A helical minibinder against a bacterial Hsp90 ATPase activator homologue

The starting design was a 68-residue minibinder that met its target with its second helix, its third helix and the loop between them. The target was a bacterial protein annotated as containing an Activator of Hsp90 ATPase homologue 1/2-like C-terminal domain. Structures and outcomes alike were computed, and none was measured at the bench.

Target sequence: MKNQFTASASVQIHASPAKVWQGLTDPNLIKKYFFGTEAISDWKVGSPLHFKGVWEGKEYLDKGTILQVVPEKLFRYNYLSSFSNMEDVPENYANVTYELSHQNGETSLVVTQDNILSDDARKHSEQNWLFILNELKKLLEGA

Starting binder sequence: MSRAERRRRAVRRARRRARRLLRRLRREGVDEDEAYQRVMEYLKDLLEAEGFELRMPQSLFGEFIESD

A model of the two together, with the target as the first chain:
Amino acid sequence: MKNQFTASASVQIHASPAKVWQGLTDPNLIKKYFFGTEAISDWKVGSPLHFKGVWEGKEYLDKGTILQVVPEKLFRYNYLSSFSNMEDVPENYANVTYELSHQNGETSLVVTQDNILSDDARKHSEQNWLFILNELKKLLEGA
Amino acid sequence: MSRAERRRRAVRRARRRARRLLRRLRREGVDEDEAYQRVMEYLKDLLEAEGFELRMPQSLFGEFIESD
Repeated sequence: MKNQFTASASVQIHASPAKVWQGLTDPNLIKKYFFGTEAISDWKVGSPLHFKGVWEGKEYLDKGTILQVVPEKLFRYNYLSSFSNMEDVPENYANVTYELSHQNGETSLVVTQDNILSDDARKHSEQNWLFILNELKKLLEGA
Repeated sequence: MSRAERRRRAVRRARRRARRLLRRLRREGVDEDEAYQRVMEYLKDLLEAEGFELRMPQSLFGEFIESD
């Protein structure tokens, strides 16, 4: 049984869906707004999507799999944080979904993450995602 | 001192200042989500001023400020 909490955050970006999609799927861009995180994948459904970085002088690798790709509309993956202290089994992976829609010159980007252990963790996750989304907005709009 | 040690010290200093800002914003009644955003931006700016990028696992980002 998965945990009951789901985080959600959104942002409106003055950019095309294609430009926003590039920000979500280009590792060089991801590193800029995802605080140095290296995304490693061939970006195909069913393939690994791993997140690599350094924390407190040590390398970490968060594992995941790409679940769904609808270009410029929807990108879904799962992942398990190496800092979660949870067993590496399928039921402990969280689904993360990016959904894009476009209207009036703006792209709406909604991120959801499920399978969160507590309401406090859900709140922190939403705050984290909102910060990340605002960094992406600044990156894409400042070009 | 090594670059890694300088980074760890810079992170500890920046974290303390960011925590103080968070407490001040809470006392002032700033909305929690807004306060969080301002605090994380401040943390990022402090580290960049010392020549370091803010780097951390996405899952720990918020907890970093509130934990010891």

The binder's second helix lay along a target helix bearing Gln127, Leu130 and Phe131, with binder Glu41 and Lys44 forming salt bridges to target Lys138 and Glu135. The loop and third helix settled against an aromatic surface made of target Phe34, Phe35, Trp55, Tyr60 and Phe83, and also reached target Asn128. Each variant carried one substitution in the binder and was compared with the reference, meaning the best design up to that point, initially the starting design.

The first variant was Tyr36Arg, in the second helix, where the tyrosine rested against target Gln127. Predicted binding was greatly reduced. The variant could not be placed on the target with confidence, so there were no new contacts to interpret. One possibility is that this position tolerates a charge poorly, since burying arginine means stripping away its water.

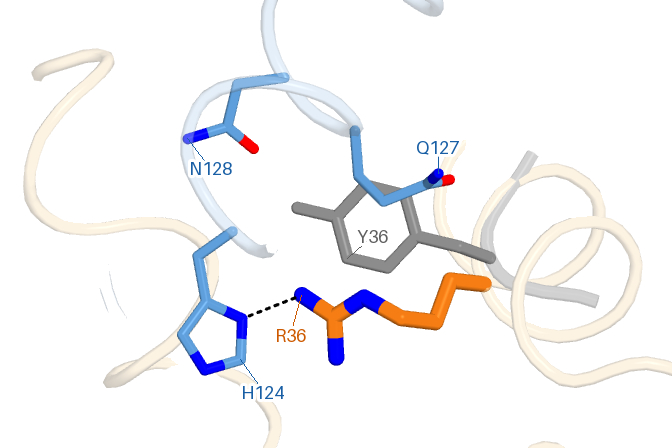
Tyr36Arg beside target His124, Gln127 and Asn128, with the old side chain in gray, the new one in orange and target residues in blue. Dashes in these pictures mark polar contacts in a single prediction; the description keeps to bonds found in a majority of the models.

Leu60Gly changed a third-helix leucine that touched target Trp55 and Phe83. This reduced predicted binding, and again no reliable pose emerged. Glycine offers the aromatic rings no side chain and tends to loosen a helix, and either effect could have contributed.

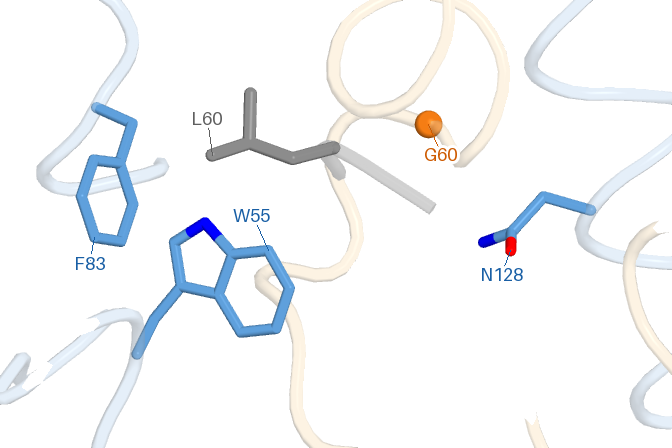
Leu60Gly with target Trp55, Phe83 and Asn128.

Two residues along, Gly62Ser replaced a glycine whose contact was a backbone hydrogen bond to target Asn128. Predicted binding improved, and the variant became the reference. The serine lay against target His124 and hydrogen bonded to it. Elsewhere, binder Met56 gained a backbone-to-backbone hydrogen bond with target Phe35, while binder Phe61 lost its packing on Phe35, Asn128 and Phe131. The small hydroxyl probably helped by reaching a polar partner that glycine could not, although the neighboring contacts changed too.

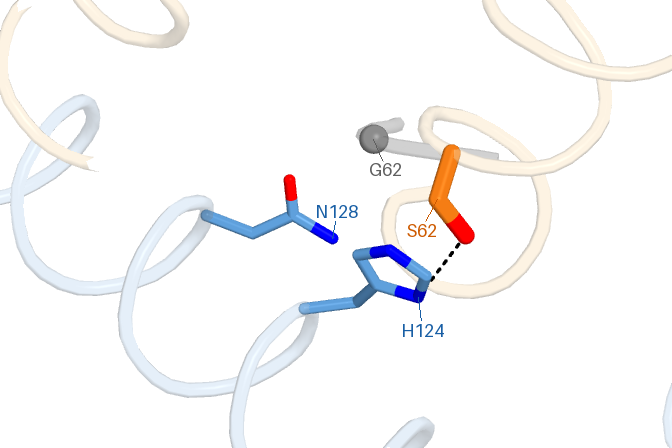
Gly62Ser with target His124 and Asn128.

Asp33Asn altered a second-helix residue that hydrogen bonded to target Gln127. The substitution improved predicted binding and was carried forward with Ser62. Asparagine kept the bond, and binder Gln58 lost a contact with target Phe35. The contacts do not explain the gain, though a neutral amide may be cheaper to desolvate than a carboxylate when its partner is uncharged.

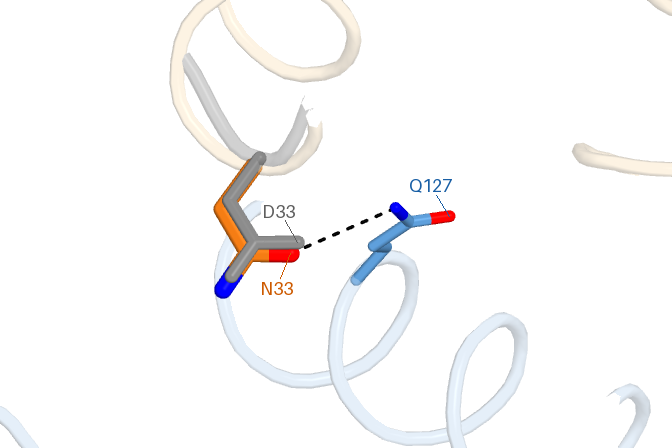
Asp33Asn beside target Gln127.

In the loop, Pro57Tyr replaced a proline nestled against target Trp55, Tyr60 and Phe83. Predicted binding was reduced. The tyrosine retained all three neighbors and added hydrogen bonds to target Asp62 and Ser81, while binder Met40 and Met56 gained packing on target Phe35. However, the backbone bond from Met56 to Phe35 disappeared, as did the contacts of binder Gln58 with target Phe34 and binder Ser59 with target Ser81. The larger ring seems to have made its contacts at its neighbors' expense, perhaps because the loop also lost proline's constraint.

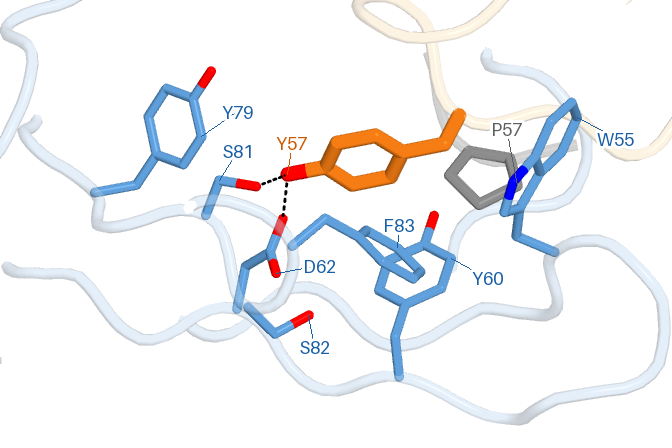
Pro57Tyr among target Trp55, Tyr60, Asp62, Ser81 and Phe83.

Next door was Met56Ile, at a loop methionine that touched target Trp55 and shared that backbone hydrogen bond with Phe35. The variant showed reduced predicted binding. Isoleucine still reached Trp55, but the bond was gone. That loss need not have been the cause, as isoleucine also branches right beside the backbone and may have fitted this stretch of loop awkwardly.

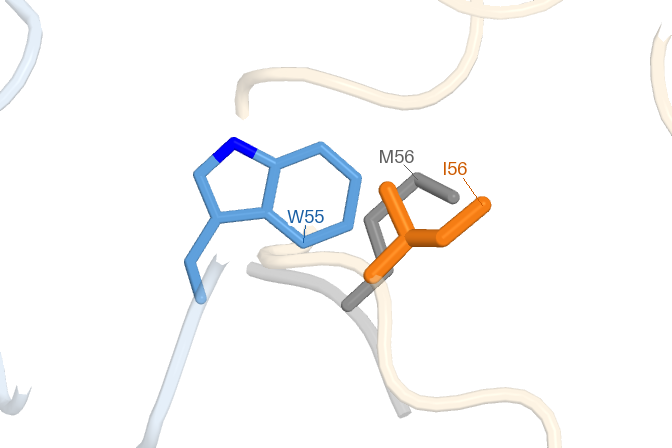
Met56Ile against target Trp55.

Glu32Arg reversed the charge of a second-helix residue that only grazed target Gln127. Predicted binding was essentially unchanged, and the reference kept its glutamate. Arginine made fuller contact with Gln127, and binder Ser62 gained a hydrogen bond to target Asn128. The indifference to charge suggested a peripheral position.

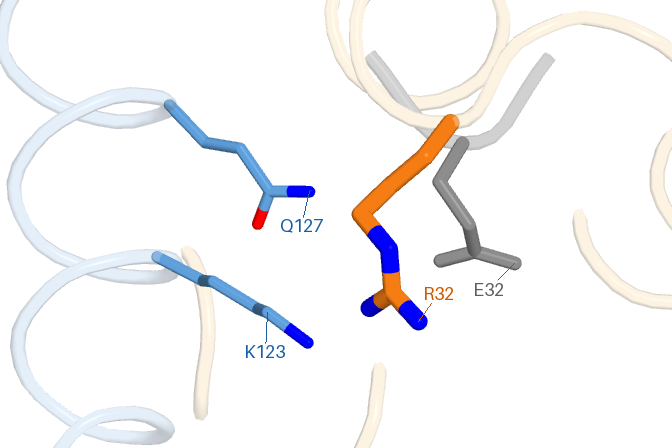
Glu32Arg near target Lys123 and Gln127.

At the start of the third helix, Gln58Pro replaced a glutamine that in the reference lay against target Phe34, Trp129 and Ile132, with a backbone hydrogen bond to Asn128. Here predicted binding improved, so Pro58 joined Asn33 and Ser62 in the reference. The proline packed against Phe34 and Phe35 and kept the backbone bond, giving up Trp129 and Ile132. Proline is well accommodated in the first turn of a helix, and it probably stiffened this junction while presenting a nonpolar ring to the two phenylalanines.

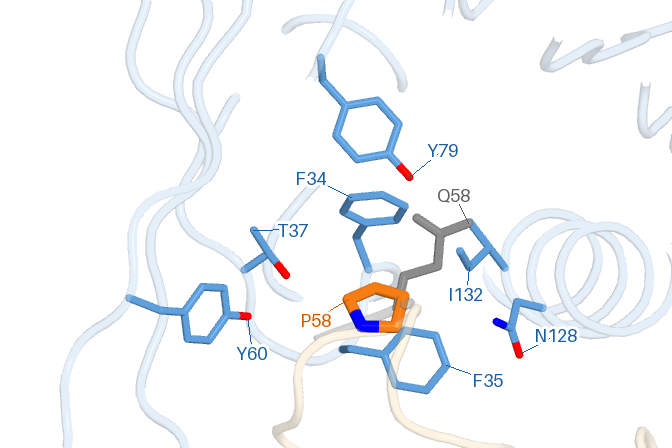
Gln58Pro with target Phe34, Phe35, Asn128 and Ile132.

Leu54Thr changed a loop leucine in contact with target Phe35. There was a large reduction in predicted binding. Threonine still touched Phe35, but the backbone bond between binder Met56 and Phe35 was lost, along with the more distant bond between binder Asn33 and target Gln127. A shorter, partly polar side chain probably covered the ring less well and gave the loop weaker support.

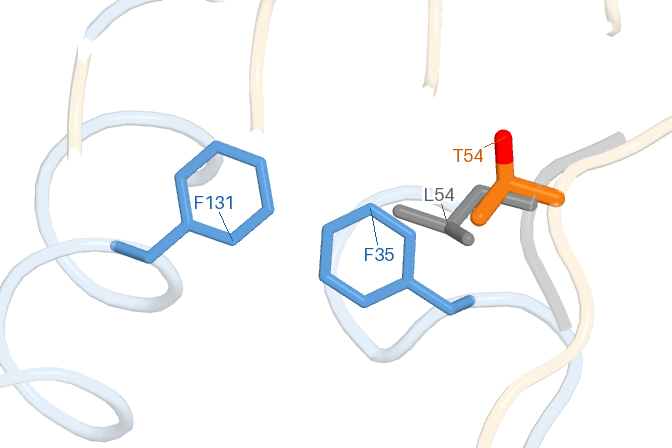
Leu54Thr with target Phe35 and Phe131.

Tyr36Met returned to the second-helix tyrosine resting on target Gln127. Predicted binding was greatly improved, and this variant took over as the reference. Methionine touched the same glutamine, and the differences appeared around it. Binder Lys44 gained packing on target Phe131, Ser62 gained a hydrogen bond to Gln127, and the backbone bond to target Asn128 passed from Pro58 to Ser59. Binder Leu60 lost contact with target Trp55. A slimmer, flexible side chain may have let both helices settle more favorably. Arginine is flexible too, so methionine's lack of charge probably mattered as well.

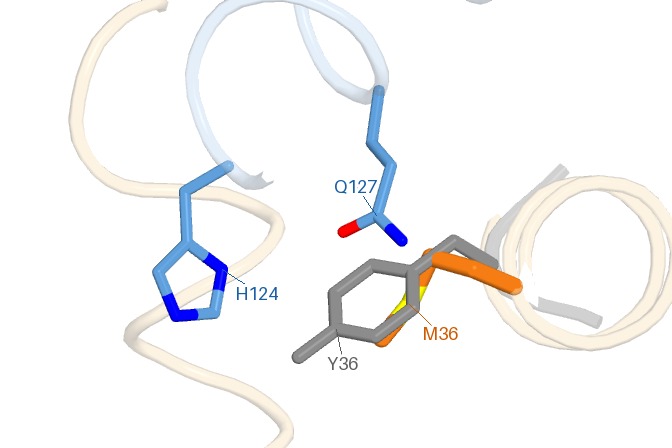
Tyr36Met beside target His124 and Gln127.

Phe61Asn replaced a third-helix phenylalanine that, in this reference, once more packed against target Phe35 and Phe131. The substitution sharply reduced predicted binding. The binder shifted, leaving the asparagine against target Ala121 with a backbone hydrogen bond to His124. New contacts formed, including binder Leu54 on target Phe131, but the Lys44 salt bridge to target Glu135 and the Met56 backbone bond to Phe35 both broke. The phenyl ring had probably helped fix the pose by joining two hydrophobic parts of the target, which a small amide could not do.

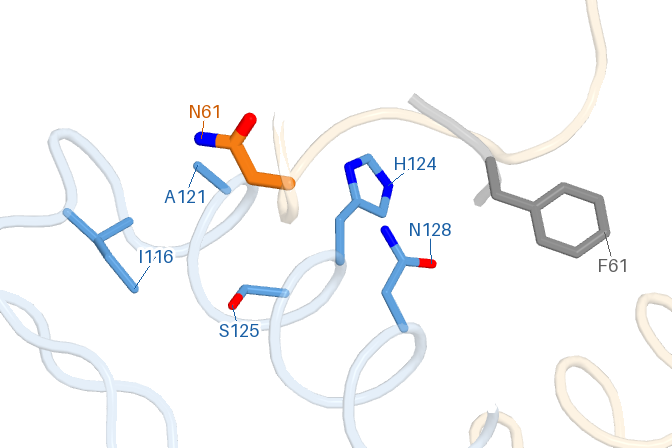
Phe61Asn, with the old binder laid onto the new pose, near target Ala121, His124 and Asn128.

Arg55Lys exchanged basic residues in the loop, where the arginine made only glancing contact with target Phe35 and Trp55. Predicted binding stayed about the same, and the substitution was not kept. Lysine brushed the same residues and target Gly36, consistent with a side chain that contributed little to the interface.

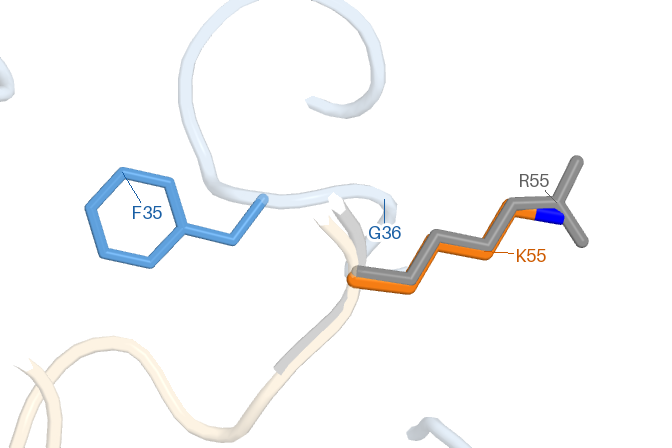
Arg55Lys near target Phe35 and Gly36.

Asn33Gln lengthened the second-helix amide that hydrogen bonded to target Gln127. This left predicted binding unchanged, so Asn33 remained. The glutamine lay against target Leu130 instead, and binder Gln37 picked up a hydrogen bond to Gln127. Binder Ser62 lost its own bond to Gln127, while Glu63 came into contact with target His124. These exchanges apparently balanced, with either neutral amide acceptable at position 33.

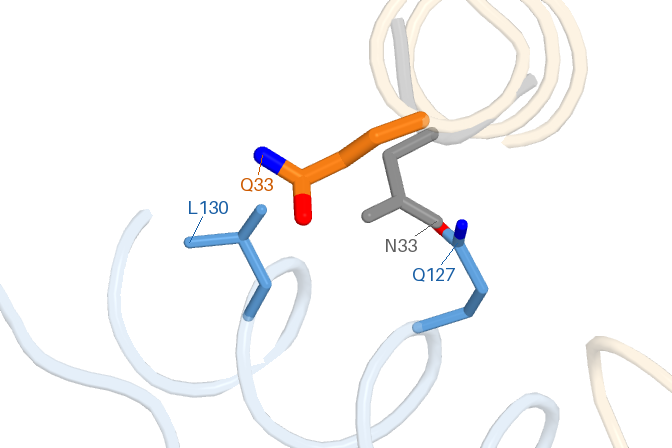
Asn33Gln with target Gln127 and Leu130.

Leu60Val shortened the third-helix leucine, which by then touched only target Phe83. No appreciable change in predicted binding followed, and leucine was retained. Valine preserved the Phe83 contact. Taken with the glycine variant, made on an earlier reference, this suggested that the position needed some nonpolar bulk but not leucine's full length.

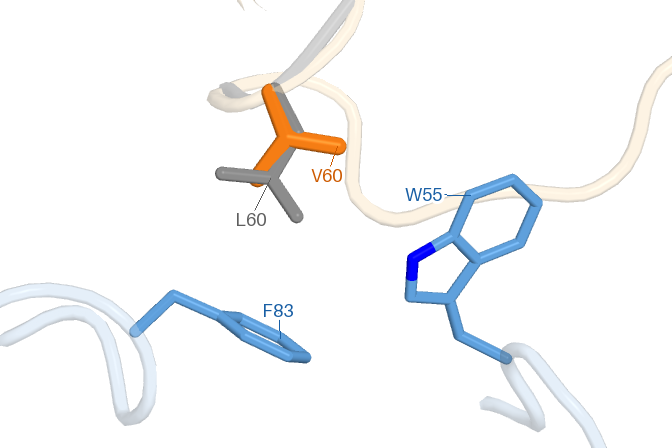
Leu60Val with target Trp55 and Phe83.

Farther along that helix, Glu66Asp changed a glutamate that lay against target His124 and hydrogen bonded to it. Predicted binding held steady, and the reference stood. Aspartate kept the contact without the bond, binder Glu63 also reached His124, and binder Met40 lost contact with target Gln127. A hydrogen bond this near the end of the chain may have been worth little, since water could readily replace it.

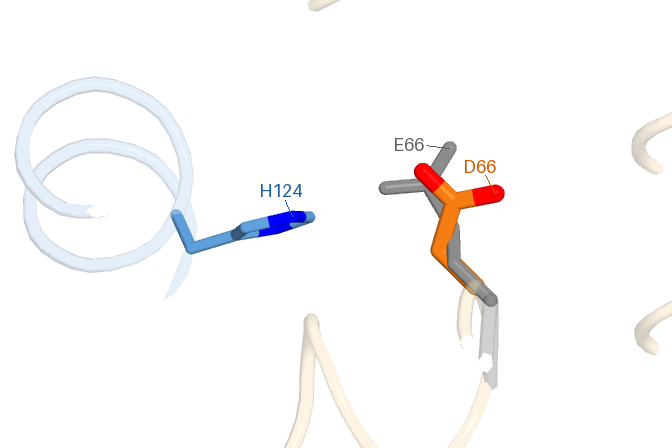
Glu66Asp beside target His124.

Phe64Trp enlarged a third-helix aromatic residue resting on target Trp55. With predicted binding unchanged, it was not adopted. Tryptophan touched the same residue, and binder Glu63 again gained contact with target His124. There appeared to be room for the larger ring but no benefit from it.

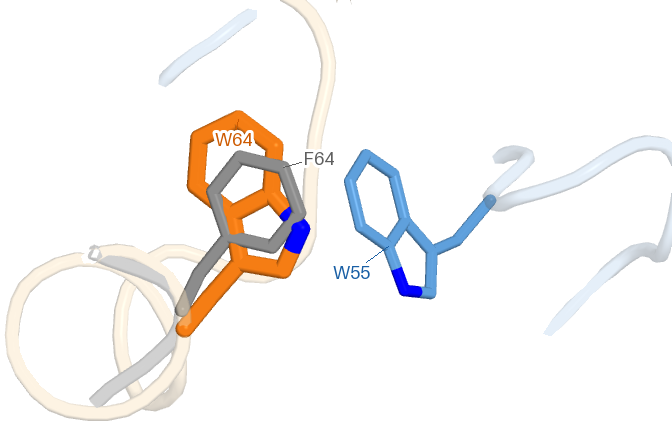
Phe64Trp against target Trp55.

Met56Leu revisited the loop methionine, which now packed on target Phe35 and Trp55 and kept its backbone hydrogen bond to Phe35. The variant matched the reference in predicted binding and did not replace it. Leucine touched both rings but lacked the bond, and binder Ser62 traded a hydrogen bond to target Gln127 for one to Asn128. Since leucine and isoleucine both lost the backbone bond, side-chain shape is the likelier explanation for their different outcomes, though they were tested on different references.

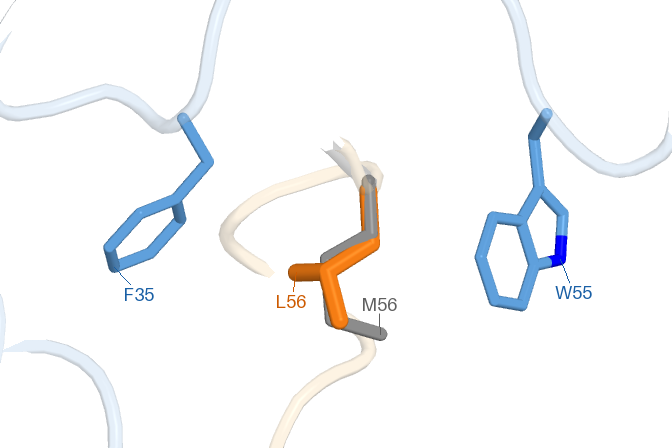
Met56Leu with target Phe35 and Trp55.

The best design overall was therefore the one reached with Tyr36Met, carrying Asp33Asn + Tyr36Met + Gln58Pro + Gly62Ser. Its predicted binding was greatly improved over the start, and its interface was modelled with confidence.

Final binder sequence: MSRAERRRRAVRRARRRARRLLRRLRREGVDENEAMQRVMEYLKDLLEAEGFELRMPPSLFSEFIESD

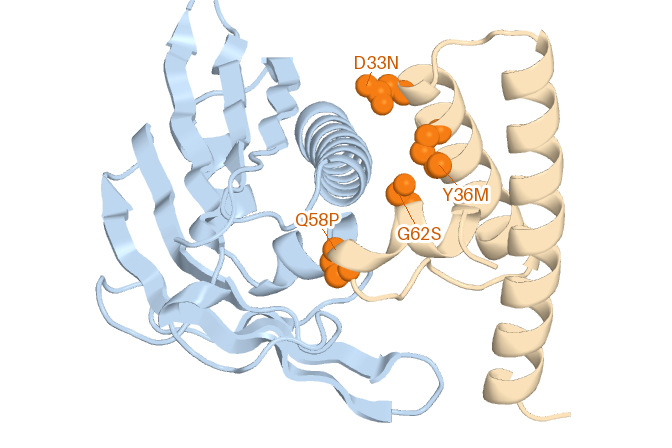
The whole final complex, with the target in pale blue, the binder in pale orange and the side chains that differ from the start as orange spheres.

Against the target's aromatic surface, the predictions favored well-fitted nonpolar side chains. Binder Leu54 covered target Phe35, Phe61 joined Phe35 to Phe131, and prolines at 57 and 58 met the Trp55 and Phe34 regions respectively. Methionine or leucine suited position 56, leucine or valine 60, and phenylalanine or tryptophan 64. Along the target helix, they favored neutral partners: methionine at 36 against Gln127, an amide at 33, and serine at 62 for His124. Binder Gln37, Met40 and the salt bridges from Glu41 and Lys44 persisted in the final design but were never varied, while positions 32, 55 and 66 tolerated the changes tried. The predictions argued against arginine at 36, small polar residues at 54 or 61, isoleucine at 56, tyrosine at 57 and glycine at 60. Overall they favored preserving the fit of the loop and both helices over adding contacts at a single residue.